Engineer: The target is a DUF4314 domain-containing protein from Ruminococcus, possibly just one domain of it. Its sequence is MRIPSRNEVESYRSRYPAGTRICCDCMSDDPRPVPPGTTGTVMGVDDMCSIMVSWDNGQGLSLVPGVDSFHVISQEESQSEAHDMGMQL

The binder is a nanobody, starting as QVQLVESGGGSVQAGGSLRLSCAASGSISSFAVMAWFRQAPGKGREGVAVIASGTYYADAVKGRFTISQDNAKNTLYLQMNSLKPEDTAMYYCAAKKYFRSGKGLLDPSYYSYWGQGTQVTVSS

Modelled complex:
Amino acid sequence: MRIPSRNEVESYRSRYPAGTRICCDCMSDDPRPVPPGTTGTVMGVDDMCSIMVSWDNGQGLSLVPGVDSFHVISQEESQSEAHDMGMQL
Amino acid sequence: QVQLVESGGGSVQAGGSLRLSCAASGSISSFAVMAWFRQAPGKGREGVAVIASGTYYADAVKGRFTISQDNAKNTLYLQMNSLKPEDTAMYYCAAKKYFRSGKGLLDPSYYSYWGQGTQVTVSS
Repeated sequence: MRIPSRNEVESYRSRYPAGTRICCDCMSDDPRPVPPGTTGTVMGVDDMCSIMVSWDNGQGLSLVPGVDSFHVISQEESQSEAHDMGMQL
Repeated sequence: QVQLVESGGGSVQAGGSLRLSCAASGSISSFAVMAWFRQAPGKGREGVAVIASGTYYADAVKGRFTISQDNAKNTLYLQMNSLKPEDTAMYYCAAKKYFRSGKGLLDPSYYSYWGQGTQVTVSS
């Protein structure tokens, strides 16, 4: 098993800071994967470079970069997910 | 398509030793986490030992069991010393390809790959 360098870990922490809104597109290598389309909030990046997520469906599985498919939710997507407030200010 | 096959089970008297082996069809170095589980009749599958960046053991086997792997022989081992009748169970090899946090490593629901098991019977 490869252990990431401190520089690799810090690089992921910079790209995925705590509070980042994220969407799972495809997760494998788990008997109960986070379903595609599930959104969540990044809690941090661990020393193995996995992205710790508090998923909106209640799961807590981390994402594995380079293996799982996921994307950071843009501010435009986040407003759309919150169901446009109907007030186009 | 990964296959795991356990061997080395058998019958032994209390106080004896056994070494279990788990052979993989692919390279075991490709797995981030490997583990041994056991299941006694009428009970749930429980974690015994885990090897990842370090080793972890269930309290019931600490000091008696040792998990190790030999990448050159492509084999995971469980050395079981000072065996007790309570250790009687079907023993399973398990693996996870990529490390994830969010589940415990002694939780069987963490693992994606399982062997068929090998029986260990310890008589008093």

With both chains numbered sequentially rather than by an antibody scheme, where is the site?

Analyst: Mostly on target loops: M1 and I3, M27 to R32, M48, G60 to V64, V67 and D68. Strands add D46, S50 and M52. The binder reaches it chiefly through CDR3. All structures and outcomes here are computed, with each mutation's effect inferred from a predicted interface rather than measured.

Engineer: The starting sequence is our working design. Binder Y110, in CDR3, only grazes target D30 and P31. Would Y110->N strengthen the grip?

Analyst: No, the predicted grip weakens. Asparagine grazes the same pair, but binder K96 stops packing against target D29. The tyrosine ring may help support the CDR3 loop.

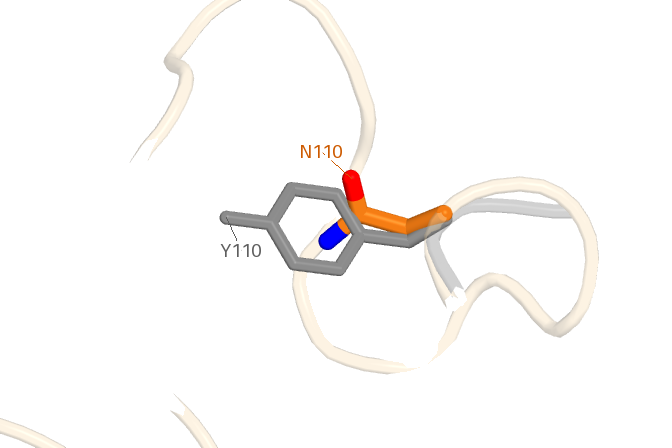
Binder Y110->N, with the old side chain gray and the new one orange; target residues would be blue, but none is close enough to draw. In every panel, a dashed line is a polar contact in that particular model; the text follows the consensus of the predictions, so the two can differ.

Engineer: In CDR3, the backbone of S101 hydrogen-bonds to target S62, while K103 forms a salt bridge with target D30 and rests on L61. Would S101->A with K103->R be preferred over the working design?

Analyst: No, the working design is predicted to bind far better, and the mutant has no reliable placement. Alanine keeps the backbone and arginine the charge, so the contacts don't explain it, and neither mutation can be singled out.

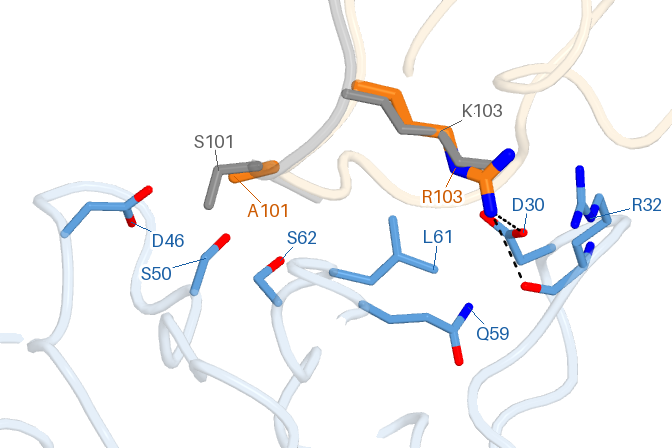
Binder S101->A and K103->R, with target D30, L61 and S62 among the residues drawn.

Engineer: The backbone of CDR3's K97 hydrogen-bonds to target D29. Is K97->W a gain or a loss?

Analyst: A predicted loss. Tryptophan makes no lasting contact, binder K96 loses its D29 packing and D30 salt bridge, and binder A32 leaves target M1. Binder S29 gains a backbone bond to M1 instead. The bulky ring probably shifts how the binder sits.

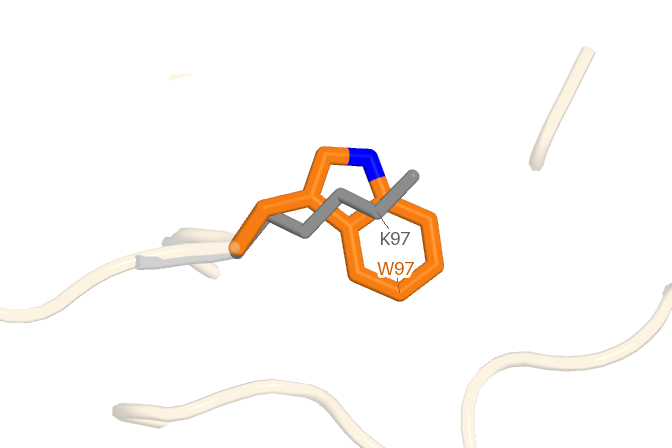
Binder K97->W, with the old binder laid onto the new pose and no target residue close enough to draw.

Engineer: Binder A32, in CDR1, lies against target M1. Would A32->S tighten the hold?

Analyst: No, modelled binding stays roughly level. Serine still meets M1, and binder R100 trades a hydrogen bond to the backbone of target S28 for one to D29. Either small side chain seems to fit. We keep alanine.

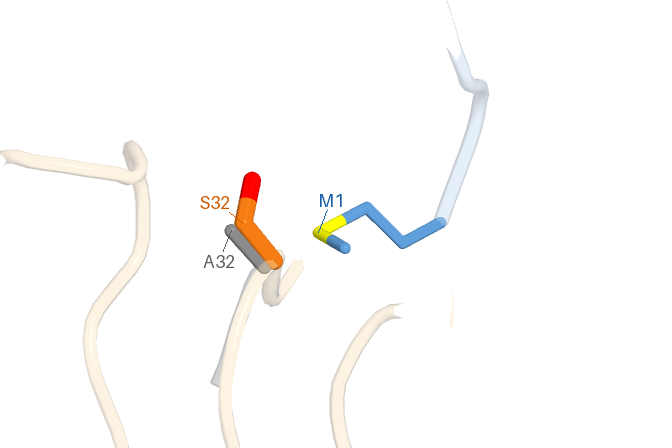
Binder A32->S beside target M1.

Engineer: S53, in CDR2, just brushes target M1. R100, in CDR3, lies against target M27 and V64, hydrogen-bonds to the S28 and S62 backbones, and pairs with D68. Would S53->W with R100->D be favored?

Analyst: No, the prediction strongly favors the working design and gives the mutant no dependable pose. Aspartate would bring a negative charge into acidic surroundings, a likely cause, though the tryptophan may contribute.

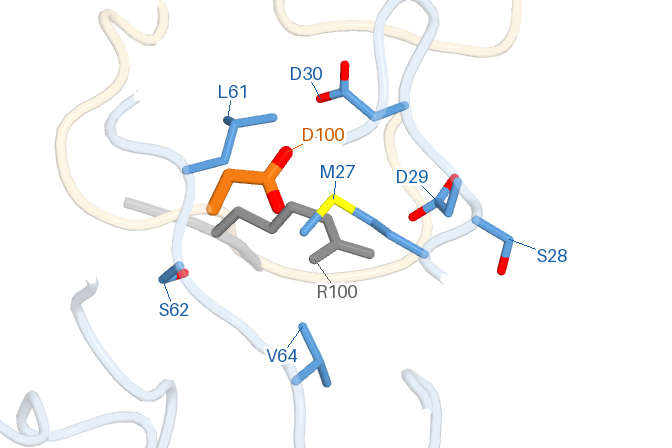
Binder R100->D, with the mutant laid onto the earlier design's pose, near target M27, S28, S62 and V64.

Engineer: CDR3's Y98 bonds to target D29 through its backbone and packs against D29, V64 and V67. Does Y98->H help or hurt?

Analyst: Seemingly neither; the prediction is a wash. Histidine keeps all those contacts, so a smaller ring appears able to do the job. Tyrosine stays.

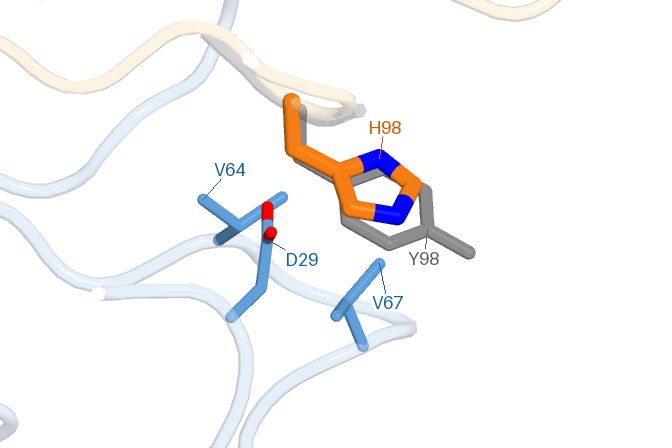
Binder Y98->H with target D29, V64 and V67.

Engineer: Binder F99, in CDR3, rests on target M48, and S53 skims M1. Would S53->F with F99->L strengthen binding?

Analyst: No, computed binding hardly moves. F53 packs against target M1, I3 and M48, while L99 only skims M1, M48, S50 and V64. Added hydrophobic packing at one position may offset its loss at the other. Neither is kept.

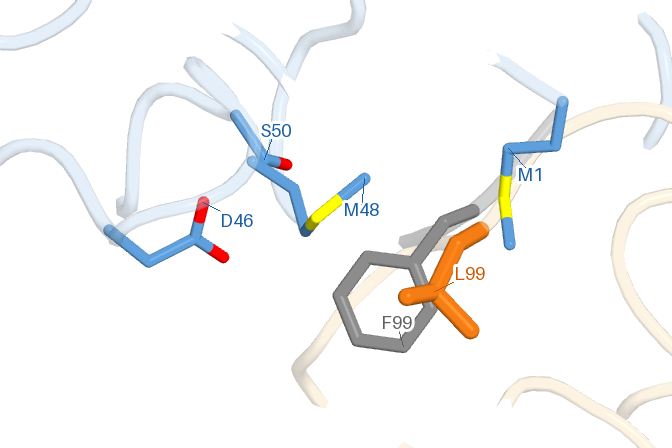
Binder F99->L with target M1, D46, M48 and S50.

Engineer: Take R100, with its D68 salt bridge and bonds to the target backbone, and Y110, at the fringe by D30 and P31. Would R100->K with Y110->N beat the working design?

Analyst: No, it is predicted to be far worse, with no trustworthy pose. Y110->N alone is less damaging, so the lysine probably adds harm. It keeps the charge but lacks arginine's flat guanidinium group, which can donate hydrogen bonds in several directions.

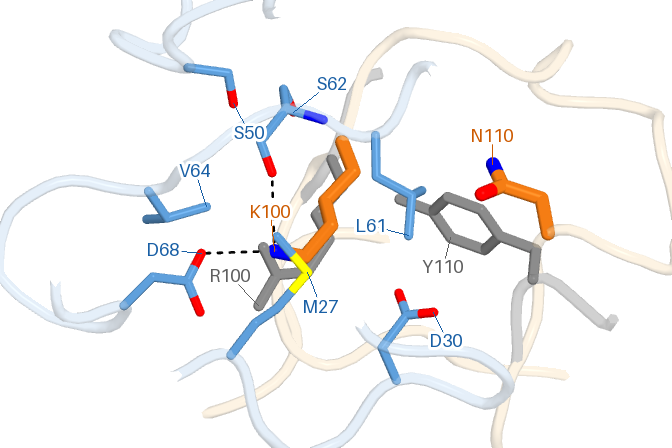
Binder R100->K and Y110->N, with target M27, D30, S62, V64 and D68 among the residues drawn.

Engineer: CDR3's S112 hydrogen-bonds to target D29, and F99 leans on M48. Is F99->P with S112->R a gain or a loss?

Analyst: A large predicted loss, leaving the pose uncertain. Proline removes the ring on M48 and restricts the backbone, while arginine may crowd the D29 loop. Either could be responsible.

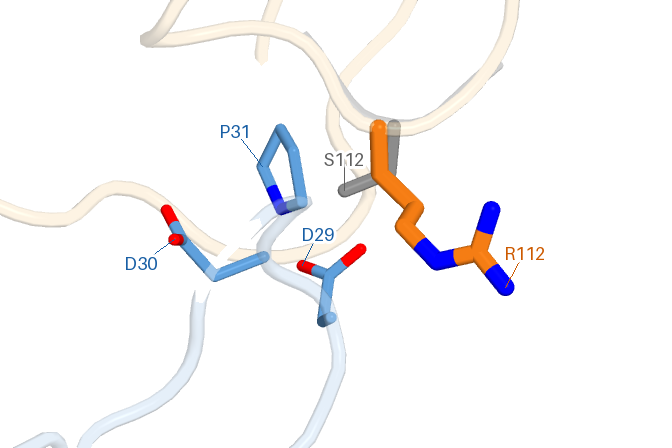
Binder S112->R beside target D29, D30 and P31.

Engineer: Binder S101 meets target S62 backbone to backbone. Would S101->P firm up the grip?

Analyst: No, predicted binding drops sharply, and no convincing pose emerges. Proline has no backbone NH to donate and limits the loop's shape, which probably disrupts that pairing.

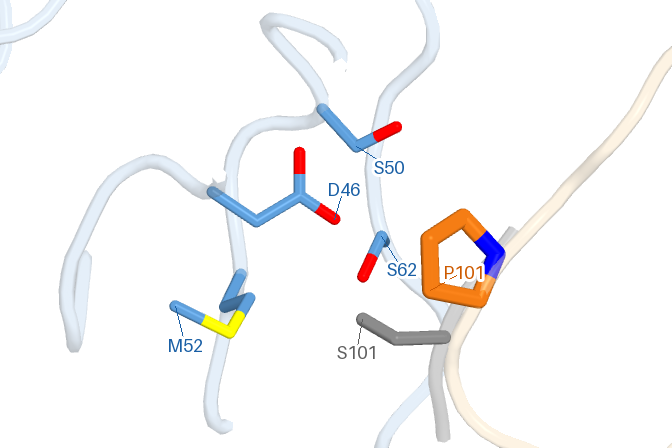
Binder S101->P with target D46, S50, M52 and S62.

Engineer: Suppose S101->P, at that S62 pairing, comes with K103->F, replacing the lysine on target D30 and L61. Is that mutant preferred?

Analyst: No, the working design is expected to bind far better, and the placement is again unresolved. Phenylalanine cannot form the salt bridge, but proline alone already causes a large loss, so this says little about position 103.

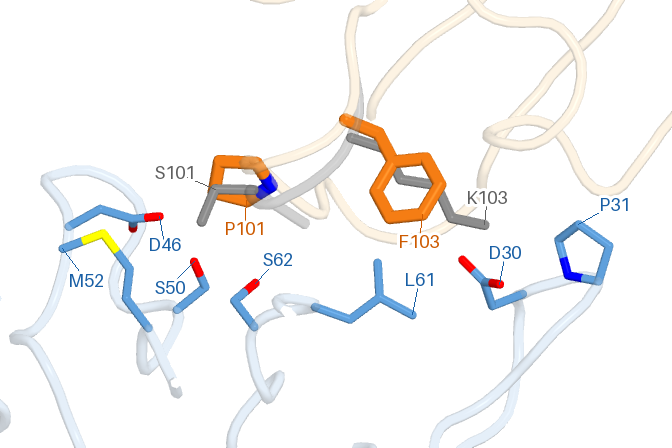
Binder S101->P and K103->F, with the mutant laid onto the earlier design's pose, near target D30, L61 and S62.

Engineer: How about S112->H, replacing the serine bonded to target D29: gain or loss?

Analyst: Neither, by the prediction. Histidine only brushes target S28, D29 and D30, and binder K97 loses its backbone bond to D29. Serine's hydrogen bond therefore looks dispensable, though the working design is unchanged.

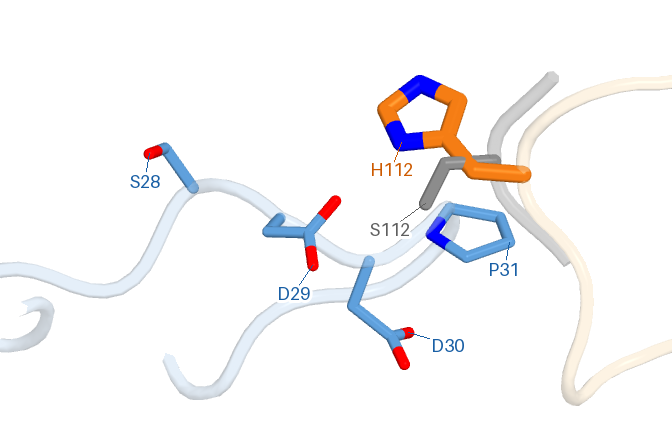
Binder S112->H with target S28, D29, D30 and P31.

Engineer: Binder R100 sits against target M27 and V64, bonding to S28, S62 and D68. Would R100->Y alone strengthen the hold?

Analyst: No, the modelled hold is far weaker, with no credible pose. Tyrosine offers bulk but neither the charge nor the multiple donors. Together with the aspartate and lysine mutants, this suggests the site needs arginine specifically.

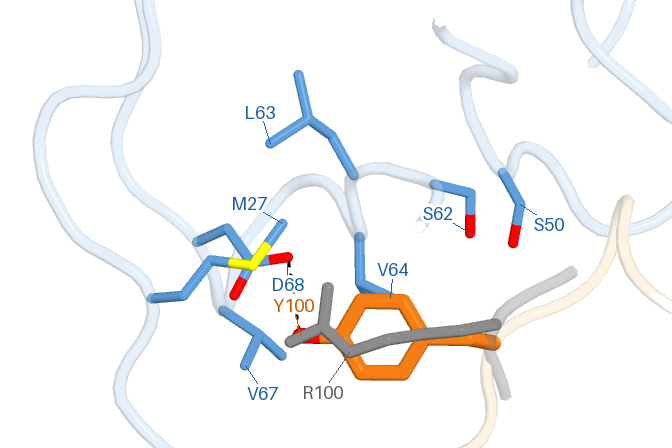
Binder R100->Y, with target M27, S62, V64 and D68 among the residues drawn.

Engineer: In CDR3, F99 packs against target M48, and S109 only grazes P31. Would F99->Y with S109->D be preferred?

Analyst: Yes, it is predicted to bind better and becomes the working design. Y99 keeps M48 and also reaches target S50, while D109 forms a salt bridge with target R32. Extending the ring and matching a basic residue on this otherwise acidic site could both help, but their shares can't be separated.

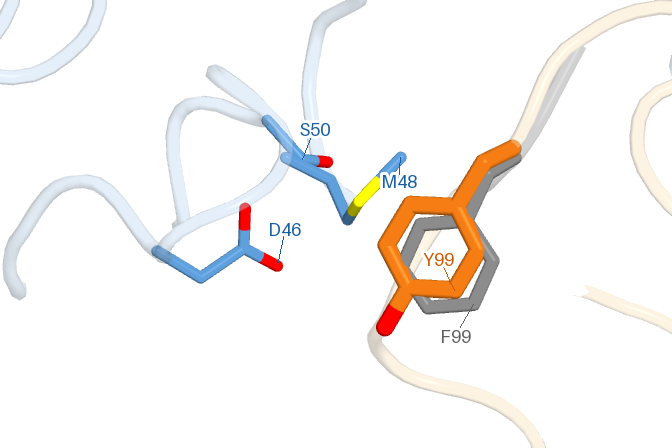
Binder F99->Y with target D46, M48 and S50.

Engineer: In this working design, S112 hydrogen-bonds to target D29 and to the backbones of D29 and D30. Is S112->V a gain or a loss?

Analyst: A predicted gain, so valine joins Y99 and D109 in the working design. It gives up the hydrogen bonds and packs against D29 and D30. A compact, branched side chain may fit this loop more snugly than serine, or than histidine, which only brushed it.

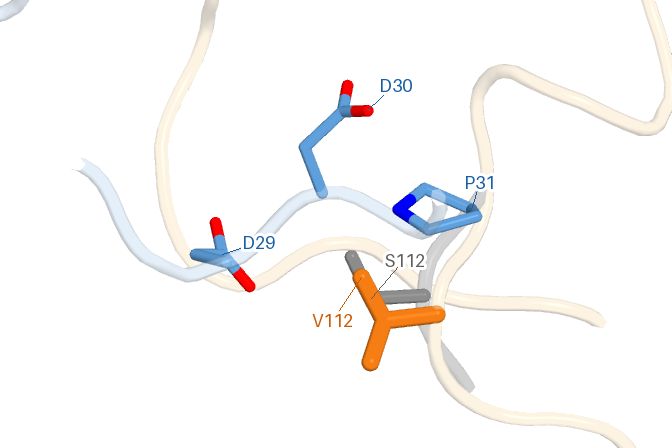
Binder S112->V beside target D29, D30 and P31.

Engineer: Binder Y98 now packs against target D29 and V67, with its backbone bond to D29, and K103 still meets D30 and L61. Would Y98->K with K103->R strengthen the grip?

Analyst: No, the predicted grip weakens greatly. K98 keeps the backbone bond and V67 but loses the D29 packing. R103 keeps D30 and L61 and bonds to the backbone of target R32, yet brings its charge close to that arginine. Repulsion or the missing ring could be the cause. Both mutants containing R103 fare very badly, though neither isolates it.

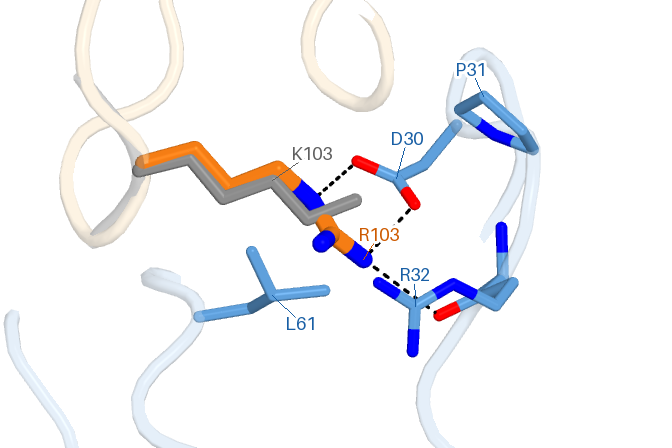
Binder K103->R with target D30, P31, R32 and L61.

Engineer: Which design is best overall?

Analyst: The one carrying F99->Y, S109->D and S112->V. It is predicted to bind far better than the start, with moderate confidence in its interface. Its sequence is QVQLVESGGGSVQAGGSLRLSCAASGSISSFAVMAWFRQAPGKGREGVAVIASGTYYADAVKGRFTISQDNAKNTLYLQMNSLKPEDTAMYYCAAKKYYRSGKGLLDPDYYVYWGQGTQVTVSS

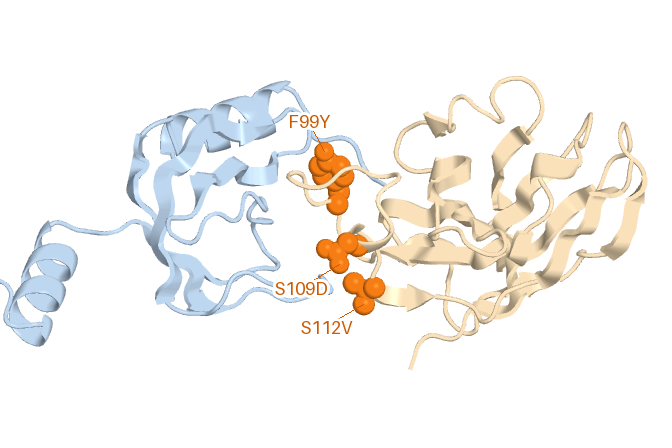
The final complex, with the target pale blue, the binder pale orange and the side chains that differ from the start as orange spheres.

Engineer: What does this target want from a binder?

Analyst: The predictions favor a CDR3 that engages both the target's D29 loop and its S62 loop. Binder R100 links them, with a charge for D68 and donors for the backbone. S101 pairs with S62, K96 and K103 answer target D30, and the backbones of K97 and Y98 hold D29.

Around that core, they favor a ring at binder 98, either tyrosine or histidine, and a small residue at 32 against target M1. Tyrosine at 99, over M48 and S50, and aspartate at 109, facing R32, are favored as a pair. At 112, compact valine is preferred even beside two aspartates.

They argue against replacing R100, and against proline at 101, tryptophan at 97 and asparagine at 110, even though Y110 hardly meets the target. Arginine at 103 or 112, proline at 99, alanine at 101 and lysine at 98 are also suspect, but only on the evidence of paired mutations.